Biochemist: An arginine sits in a loop of our target, the reactive intermediate/imine deaminase from a Marinimicrobia bacterium, facing an antibody Fv.

The target sequence is: MNIERKSINTQSAPRALGPYSQAIITDGLIFTSGQIPLNPMTGNIVDGDFKQRVMQVLKNINAVLEAGGTEFSSILKMTVFLTDLSRFSTVNEVFSDQFKGIEPPARSVVEVAGLPMNADIEIECIASV

The starting Fv is: VH: QVQLVQSGAEVKKPGSSVKVSCKASGGTSKSNFLHWVRQAPGQGLEWMGEIYLTYGLADYNQRFKGRVTITADESTSTAYMELSSLRSEDTAVYYCARGISSNIYSGFGIWGQGTLVTVSS VL: DIVMTQTPLSLSVTPGQPASISCRSSQSLVSSNGKTALHWYLQKPGQSPQLLIYEVSKRASGVPDRFSGSGSGTDFTLKISRVEAEDVGVYYCMQMHQTPFTFGQGTKLEIK

Backbone model:
């Protein structure tokens, strides 16, 4: 039985501000914190349209996964939080492109009343290591 | 040029708390983060924590977790550092500091003048 | 925590002579983007620290060209080509690679 926990901390993803880790690895799985569309270098939400924000969130997730020694194709579960569910089709467009040629992960998409820093999207994932 | 002006020196008894202020003036900073650093007499520099000014999101050096609270009031351009359960070892000059660019890893180019906090019985 | 170790801790230099200060980190400071958040500060007597060198080798505004920084990975050096009386103070290296951000112990520079 593997009881060891390893936390992830990388400057290639937004730094954790508060009492949490960017990800935790245990038992061959990595659990990421929810990612919002922050630029890791500035700590600010990126400019541009909603599609650009979705792409930044996926970049942040990928940076955390790489720091944990795994990759985007190893994602098992994604949970997508939106403040406006009408934007689901744009999320699907980006996901279709990003998972081209890969078995897509299990997924939930939900609408929420609000997200940190007034973000319009947050994504967390679980992946195999 | 942004300047950081801190509150005046304080003398405190062990077990009490101190709240140091740091007011930005003279322009706008490109960085949304403000940091607190302390220096005990004759000693080196110790980073205490930081705050994202716009949203009040703080992160702390674990050595101070539970005793330090960093806050900000954007309407007055003022950040605060409160240190509780003071000990004689907390006697130090406390500095606020900010970066010079939007890159949050570029170092602290702007420093307040420092606030001496003396803890004695 | 990343430990930053400076050597020497004290340095006495004849005016006009060079000085060199070493800073070693307990782990690599190279980020995934290839940049290194290793900075140097000078604290003159009675003053707040001031940024001298940032990102290993970049001089902060107003810093004379007799100051230079170099190094990579875990080993870094600050050099002063010709020490002047105004260079007296304590020099600190600092990493901003990961929190908590940490400083070296400081190197006190004095004039002989």
């Amino acid at each position: 039985m593997n009881i060891e926990r390893k936390s992830i901390n990388t400057q290639s993803a937004p730094r954790a501000l508060g009492p949490y880790s960017q990800a935790i690895i245990t038992d061959g799985l990595i659990f990421t914190s929810g990612q919002i569309p922050l630029n890791p270098m500035t700590g600010n939400i990126v400019d541009g349209d909603f599609k650009q924000r979705v792409m930044q969130v996926l970049k942040n997730i990928n940076a955390v996964l790489e720091a944990g020694g795994t990759e985007f194709s190893s994602i098992l579960k994604m949970t997508v939080f939106l403040t406006d569910l009408s934007r689901f089709s744009t999320v699907n467009e980006v996901f279709s492109d990003q998972f081209k040629g890969i078995e897509p992960p299990a997924r939930s998409v939900v609408e929420v009343a609000g997200l940190p820093m007034n973000a319009d999207i947050e994504i967390e994932c679980i992946a195999s290591v | 040029q942004v300047q950081l002006v801190q509150s005046g020196a304080e003398v405190k008894k062990p077990g009490s708390s101190v709240k140091v202020s740091c007011k930005a003036s003279g322009g706008t900073s490109k960085s949304n983060f403000l940091h607190w650093v302390r220096q005990a007499p004759g000693q080196g520099l110790e980073w205490m924590g930081e705050i994202y000014l716009t949203y009040g999101l703080a992160d702390y050096n674990q050595r101070f977790k539970g005793r330090v609270t960093i806050t900000a009031d954007e309407s007055t351009s003022t950040a605060y550092m409160e240190l509780s359960s003071l000990r004689s070892e907390d006697t130090a000059v406390y500095y606020c500091a900010r970066g010079i660019s939007s890159n949050i890893y570029s170092g602290f180019g702007i420093w307040g003048q420092g606030t001496l906090v003396t803890v004695s019985s | 925590d990343i430990v930053m170790t400076q050597t020497p801790l004290s340095l006495s230099v004849t005016p006009g002579q060079p000085a060199s200060i070493s800073c070693r980190s307990s782990q690599s400071l190279v980020s995934s983007n290839g940049k290194t958040a290793l900075h140097w500060y000078l604290q003159k007597p009675g003053q707040s620290p001031q940024l001298l060198i940032y990102e290993v080798s970049k001089r902060a505004s107003g810093v004379p060209d007799r100051f230079s920084g170099s190094g990579s990975g875990t080993d870094f050096t600050l050099k002063i080509s010709r020490v002047e009386a105004e260079d007296v103070g304590v020099y600190y290296c600092m990493q901003m690679h990961q929190t908590p951000f940490t400083f070296g112990q400081g190197t006190k520079l004095e004039i002989k």

How does the antibody meet that arginine?

Structural biologist: Target R15 forms a salt bridge with VH E50 and a hydrogen bond with VH Y105. VH also covers target L17, M117 and the loop from M41 to N44, while VL reaches Q11 and S12. Numbering is sequential along each chain, and residues without VH or VL belong to the target. All structures and binding outcomes here are computed, not measured.

Biochemist: What does the first round, VH Y55→W with VH S102→Y, do?

Structural biologist: It gives a comparable predicted binder, so the starting design remains our baseline. In CDR-H2, tryptophan lies against M117 and N118 but gives up tyrosine's hydrogen bond to the M117 backbone, and VH Y52 loses L17. The new CDR-H3 tyrosine only grazes M41 and T42, as serine does.

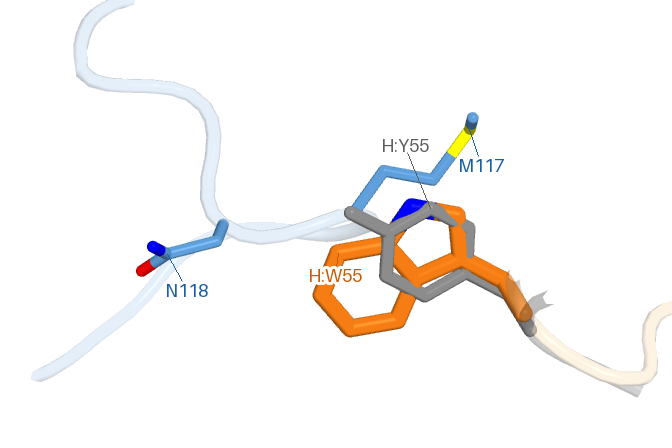
VH Y55→W is shown beside M117 and N118, with the old side chain gray, the new one orange and target residues blue. Only one of the repeated predictions is pictured each time, with dashes for its possible hydrogen bonds; some don't hold up in repeat predictions, and the text doesn't count them.

Biochemist: How about VH Y52→E with VH D59→L?

Structural biologist: That is a far poorer predicted binder, with no reliable placement on the target. In the baseline, both CDR-H2 residues touch L17, and the tyrosine also meets M117 and hydrogen-bonds to N44 and the G43 backbone. A charge may suit those greasy neighbours badly, though either change could be responsible.

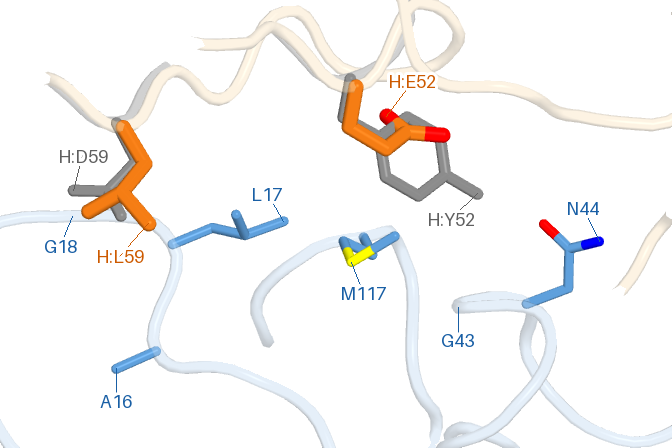
VH Y52→E and VH D59→L appear among target residues including L17, G43, N44 and M117.

Biochemist: And VH Y105→R with VL Q98→A?

Structural biologist: The result is a much poorer predicted binder whose position is uncertain. The baseline's CDR-H3 tyrosine rests against Q11 and R15, so arginine there could repel R15. VL Q98, in CDR-L3, only skims N9 and Q11, making it the less likely cause.

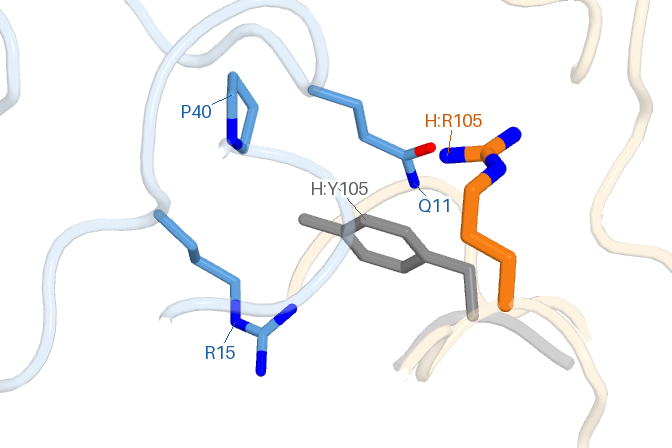
VH Y105→R is overlaid on the baseline pose near target Q11, R15 and P40.

Biochemist: What happens with VH Y55→E and VH S102→F?

Structural biologist: They make a far poorer predicted binder, without a dependable complex. Glutamate removes the ring that covers M117, while phenylalanine adds bulk near T42. Since tyrosine at VH 102 is tolerated in the first round, I suspect the glutamate.

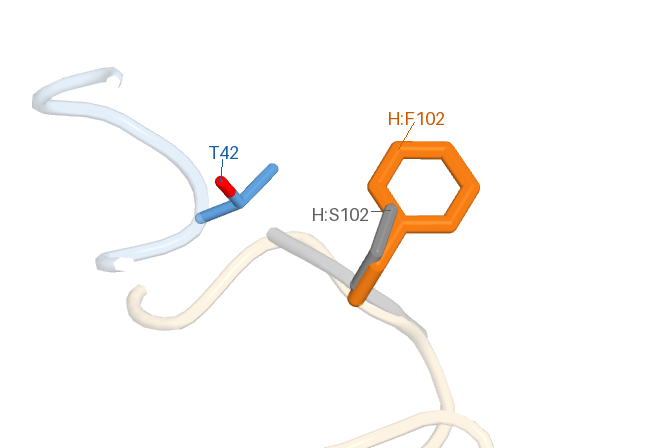
VH S102→F is overlaid on the baseline pose beside target T42.

Biochemist: What about VL S32→D with VL Q98→E?

Structural biologist: This is a better predicted binder and becomes the baseline. In CDR-L1, serine hydrogen-bonds to S12, whereas aspartate reaches both T10 and S12, whose hydroxyls are natural partners for a carboxylate. The glutamate hardly meets N9, and VH Y52 loses its L17 contact and G43 bond. Neither change can take the credit alone.

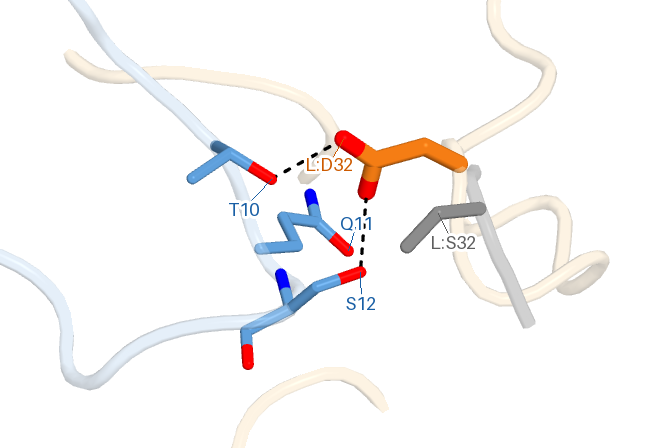
VL S32→D is shown with target T10, Q11 and S12.

Biochemist: From there, what do VH N32→L and VH Y105→R give?

Structural biologist: A far poorer predicted binder, which cannot be placed with confidence. Leucine in CDR-H1 cannot reproduce asparagine's hydrogen bond to N44. Arginine again displaces a tyrosine that bonds to R15 and here touches Q11 and M41. Repulsion fits both arginine variants, but neither isolates it.

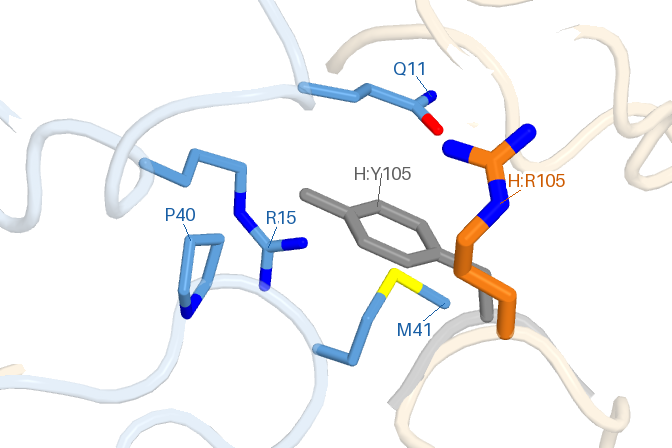
VH Y105→R is superimposed on the baseline pose with target Q11, R15, P40 and M41.

Biochemist: And VH S102→E with the reversal VL D32→S?

Structural biologist: The predicted binder is about as good, so the baseline stays. Glutamate remains at the fringe of M41 and T42, and VH Y105 gains contact with R15. The restored serine now bonds to both T10 and S12, so that pattern does not require aspartate.

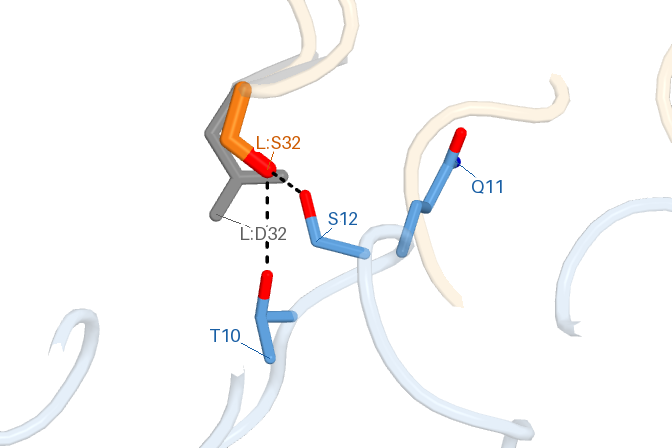
VL D32→S appears beside target T10, Q11 and S12.

Biochemist: How does VL S31→F with VL T99→Q fare?

Structural biologist: It is a poorer predicted binder. Phenylalanine in CDR-L1 sits against Q11, as serine does, and glutamine in CDR-L3 stays as marginal to R15 as threonine. The contacts don't explain the decline.

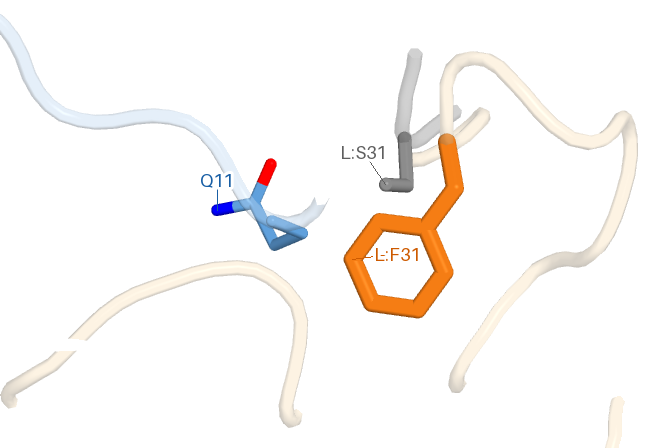
VL S31→F is shown next to target Q11.

Biochemist: What follows from VH E50→Q and VH Y55→S?

Structural biologist: A much poorer predicted binder, lacking a trustworthy pose. Glutamine keeps roughly glutamate's shape but removes the charge that pairs with R15, and serine is probably too short to cover M117. Either loss in CDR-H2 could matter.

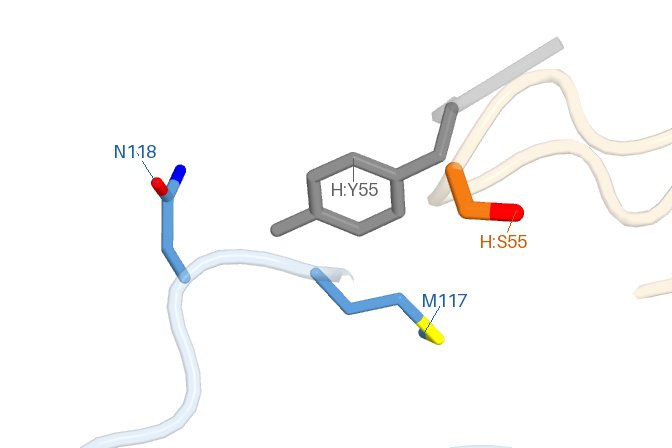
VH Y55→S is drawn with target M117 and N118.

Biochemist: And VH F33→L with VH S102→D?

Structural biologist: That pair makes a poorer predicted binder. The CDR-H1 phenylalanine leans on L17, while leucine leaves it and merely brushes R15. Aspartate settles against T42 and VH Y52 gains contact with L17 and G43, but hydrogen bonds disappear between VH Y52 and N44, VH Y55 and M117, and VL D32 and S12. The ring may help seat the surrounding loops.

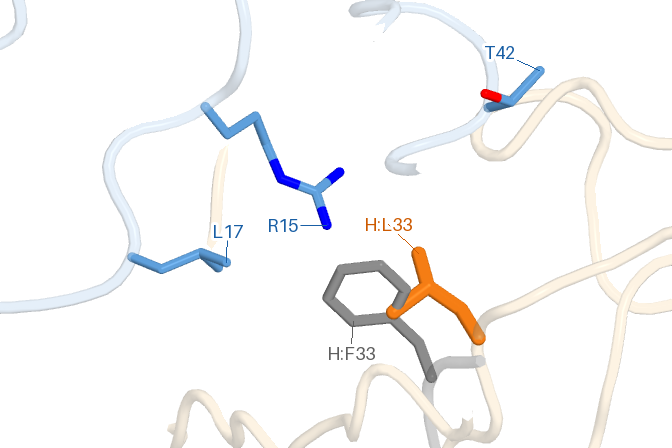
VH F33→L appears with target R15, L17 and T42.

Biochemist: What about VH Y52→V with VL T99→Y?

Structural biologist: It comes out a far poorer predicted binder, with no clear docking arrangement. Valine cannot supply tyrosine's hydrogen bond to N44 and has less reach toward M117. The new VL tyrosine might also crowd R15, which threonine scarcely meets.

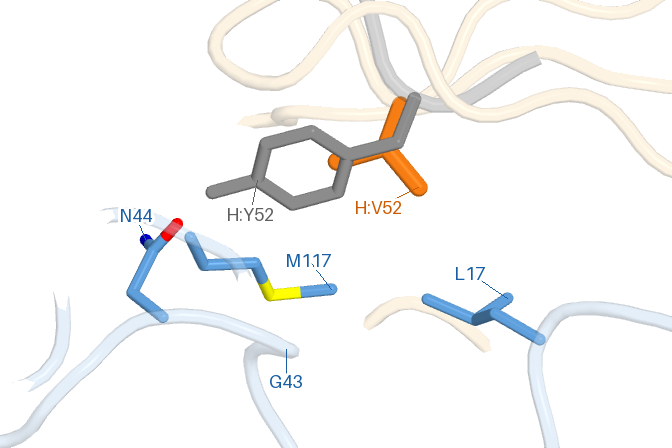
VH Y52→V is shown among target L17, G43, N44 and M117.

Biochemist: And VH Y52→H with VL N33→D?

Structural biologist: Together they give a better predicted binder, and both enter the baseline. Histidine gives up M117 but bonds to N44 and the G43 backbone, suggesting that a compact polar ring suits this loop. In CDR-L1, asparagine only grazes Q11, S12 and M41. Aspartate instead nestles along T10 to S12, bonding to T10, S12 and the backbone of Q11 and S12. Hydroxyls and backbone amides can cradle a carboxylate in this way.

Other contacts shift too. VH Y55 moves its backbone bond from M117 to I45, VH N32 gains one to T42, and VH E50 meets L17, while VH Y105 leaves M41 and VL S31 leaves Q11. The gain may belong to the whole rearrangement.

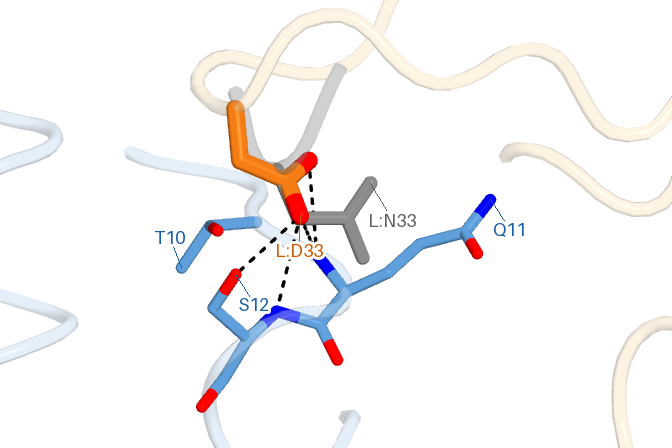
VL N33→D is shown with target T10, Q11 and S12, the old binder overlaid on the new pose.

Biochemist: What do the reversals VH H52→Y and VL D32→S do?

Structural biologist: They yield a far poorer predicted binder. Tyrosine keeps the G43 and N44 bonds and adds contact with L17 and M117, but the new bonds to T42 and I45 vanish, as does VH E50's contact with L17. In the baseline, VL D32 now bonds to the N9 backbone and touches the helix residue A67. Serine bonds to S12 instead, and CDR-L3 gains backbone bonds to Q11. I infer that the pair partly undoes the rearrangement, so residues acceptable earlier need not suit new neighbours.

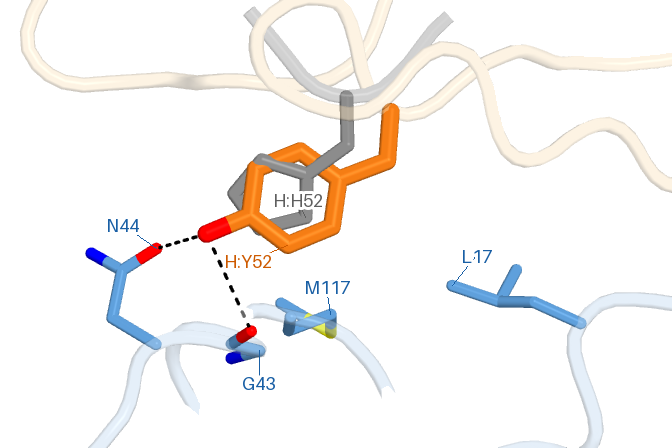
VH H52→Y appears among target L17, G43, N44 and M117.

Biochemist: How about VH L57→D with VL A37→L?

Structural biologist: This is a poorer predicted binder. Aspartate in CDR-H2 still touches L17 and M117, but shedding water from a charge beside nonpolar side chains is probably costly. Leucine in CDR-L1 meets Q11 more fully than alanine. Hydrogen bonds appear elsewhere, while VH Y55 loses close contact with I45, VH N103 with M41 and VH I104 with R15.

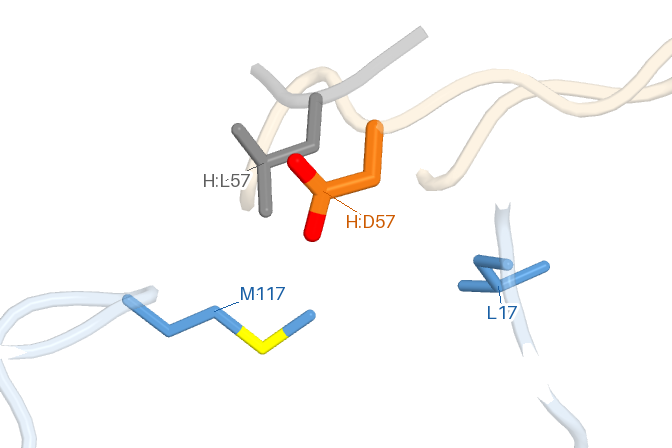
VH L57→D is drawn beside target L17 and M117.

Biochemist: And VH S31→N with VL K35→N?

Structural biologist: That is a better predicted binder, and both changes are kept. Neither residue at VH 31, in CDR-H1, holds a steady target contact. In CDR-L1, asparagine touches Q11 as lysine does, and elsewhere VH N32 loses its T42 bond. These contacts leave the gain unexplained.

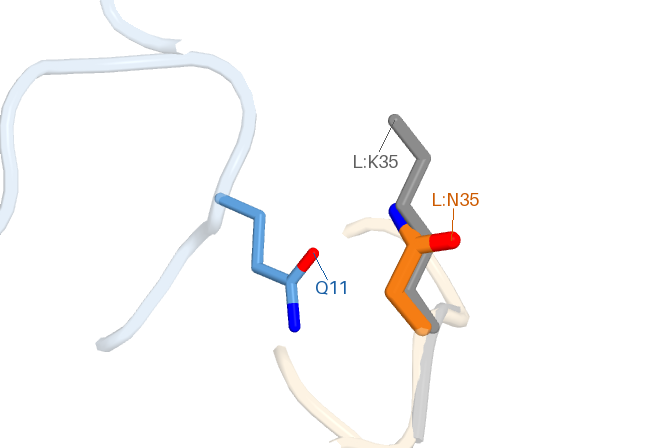
VL K35→N is shown next to target Q11.

Biochemist: Which design comes out best overall?

Structural biologist: That one, a far better predicted binder than the start, with a confidently modelled interface. It carries VH S31→N and VH Y52→H, plus VL S32→D, VL N33→D, VL K35→N and VL Q98→E.

Its sequence is: VH: QVQLVQSGAEVKKPGSSVKVSCKASGGTSKNNFLHWVRQAPGQGLEWMGEIHLTYGLADYNQRFKGRVTITADESTSTAYMELSSLRSEDTAVYYCARGISSNIYSGFGIWGQGTLVTVSS VL: DIVMTQTPLSLSVTPGQPASISCRSSQSLVSDDGNTALHWYLQKPGQSPQLLIYEVSKRASGVPDRFSGSGSGTDFTLKISRVEAEDVGVYYCMQMHETPFTFGQGTKLEIK

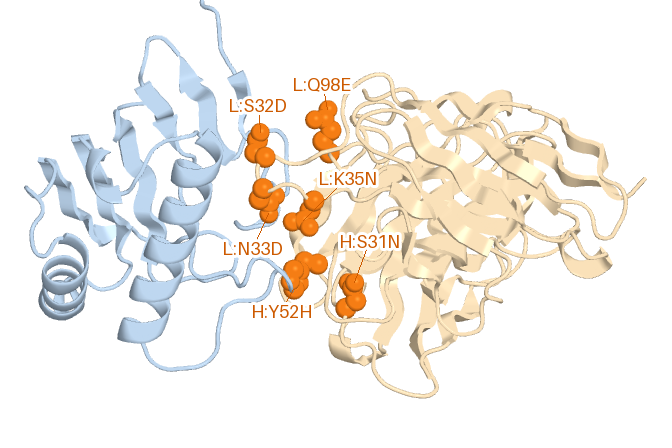
The whole final complex shows the target in pale blue, the binder in pale orange and side chains that differ from the start as orange spheres.

Biochemist: So what does this target want from a binder?

Structural biologist: The predictions favor an acid at VH 50 and tyrosine at VH 105 around R15. They favor aromatic or nonpolar cover for L17 and M117 from VH F33, VH Y55 and VH L57. The loop from M41 to N44 takes hydrogen bonds from VH N32, VH H52 and the backbone of VH I104. Alongside that histidine, aspartates at VL 32 and VL 33 suit the stretch from N9 to S12.

Because the changes come in pairs, each preference is an inference. Still, the predictions argue against arginine at VH 105, neutralizing VH E50, acids at VH 52, 55 or 57, and trading the rings at VH 33, 52 or 55 for smaller nonaromatic side chains.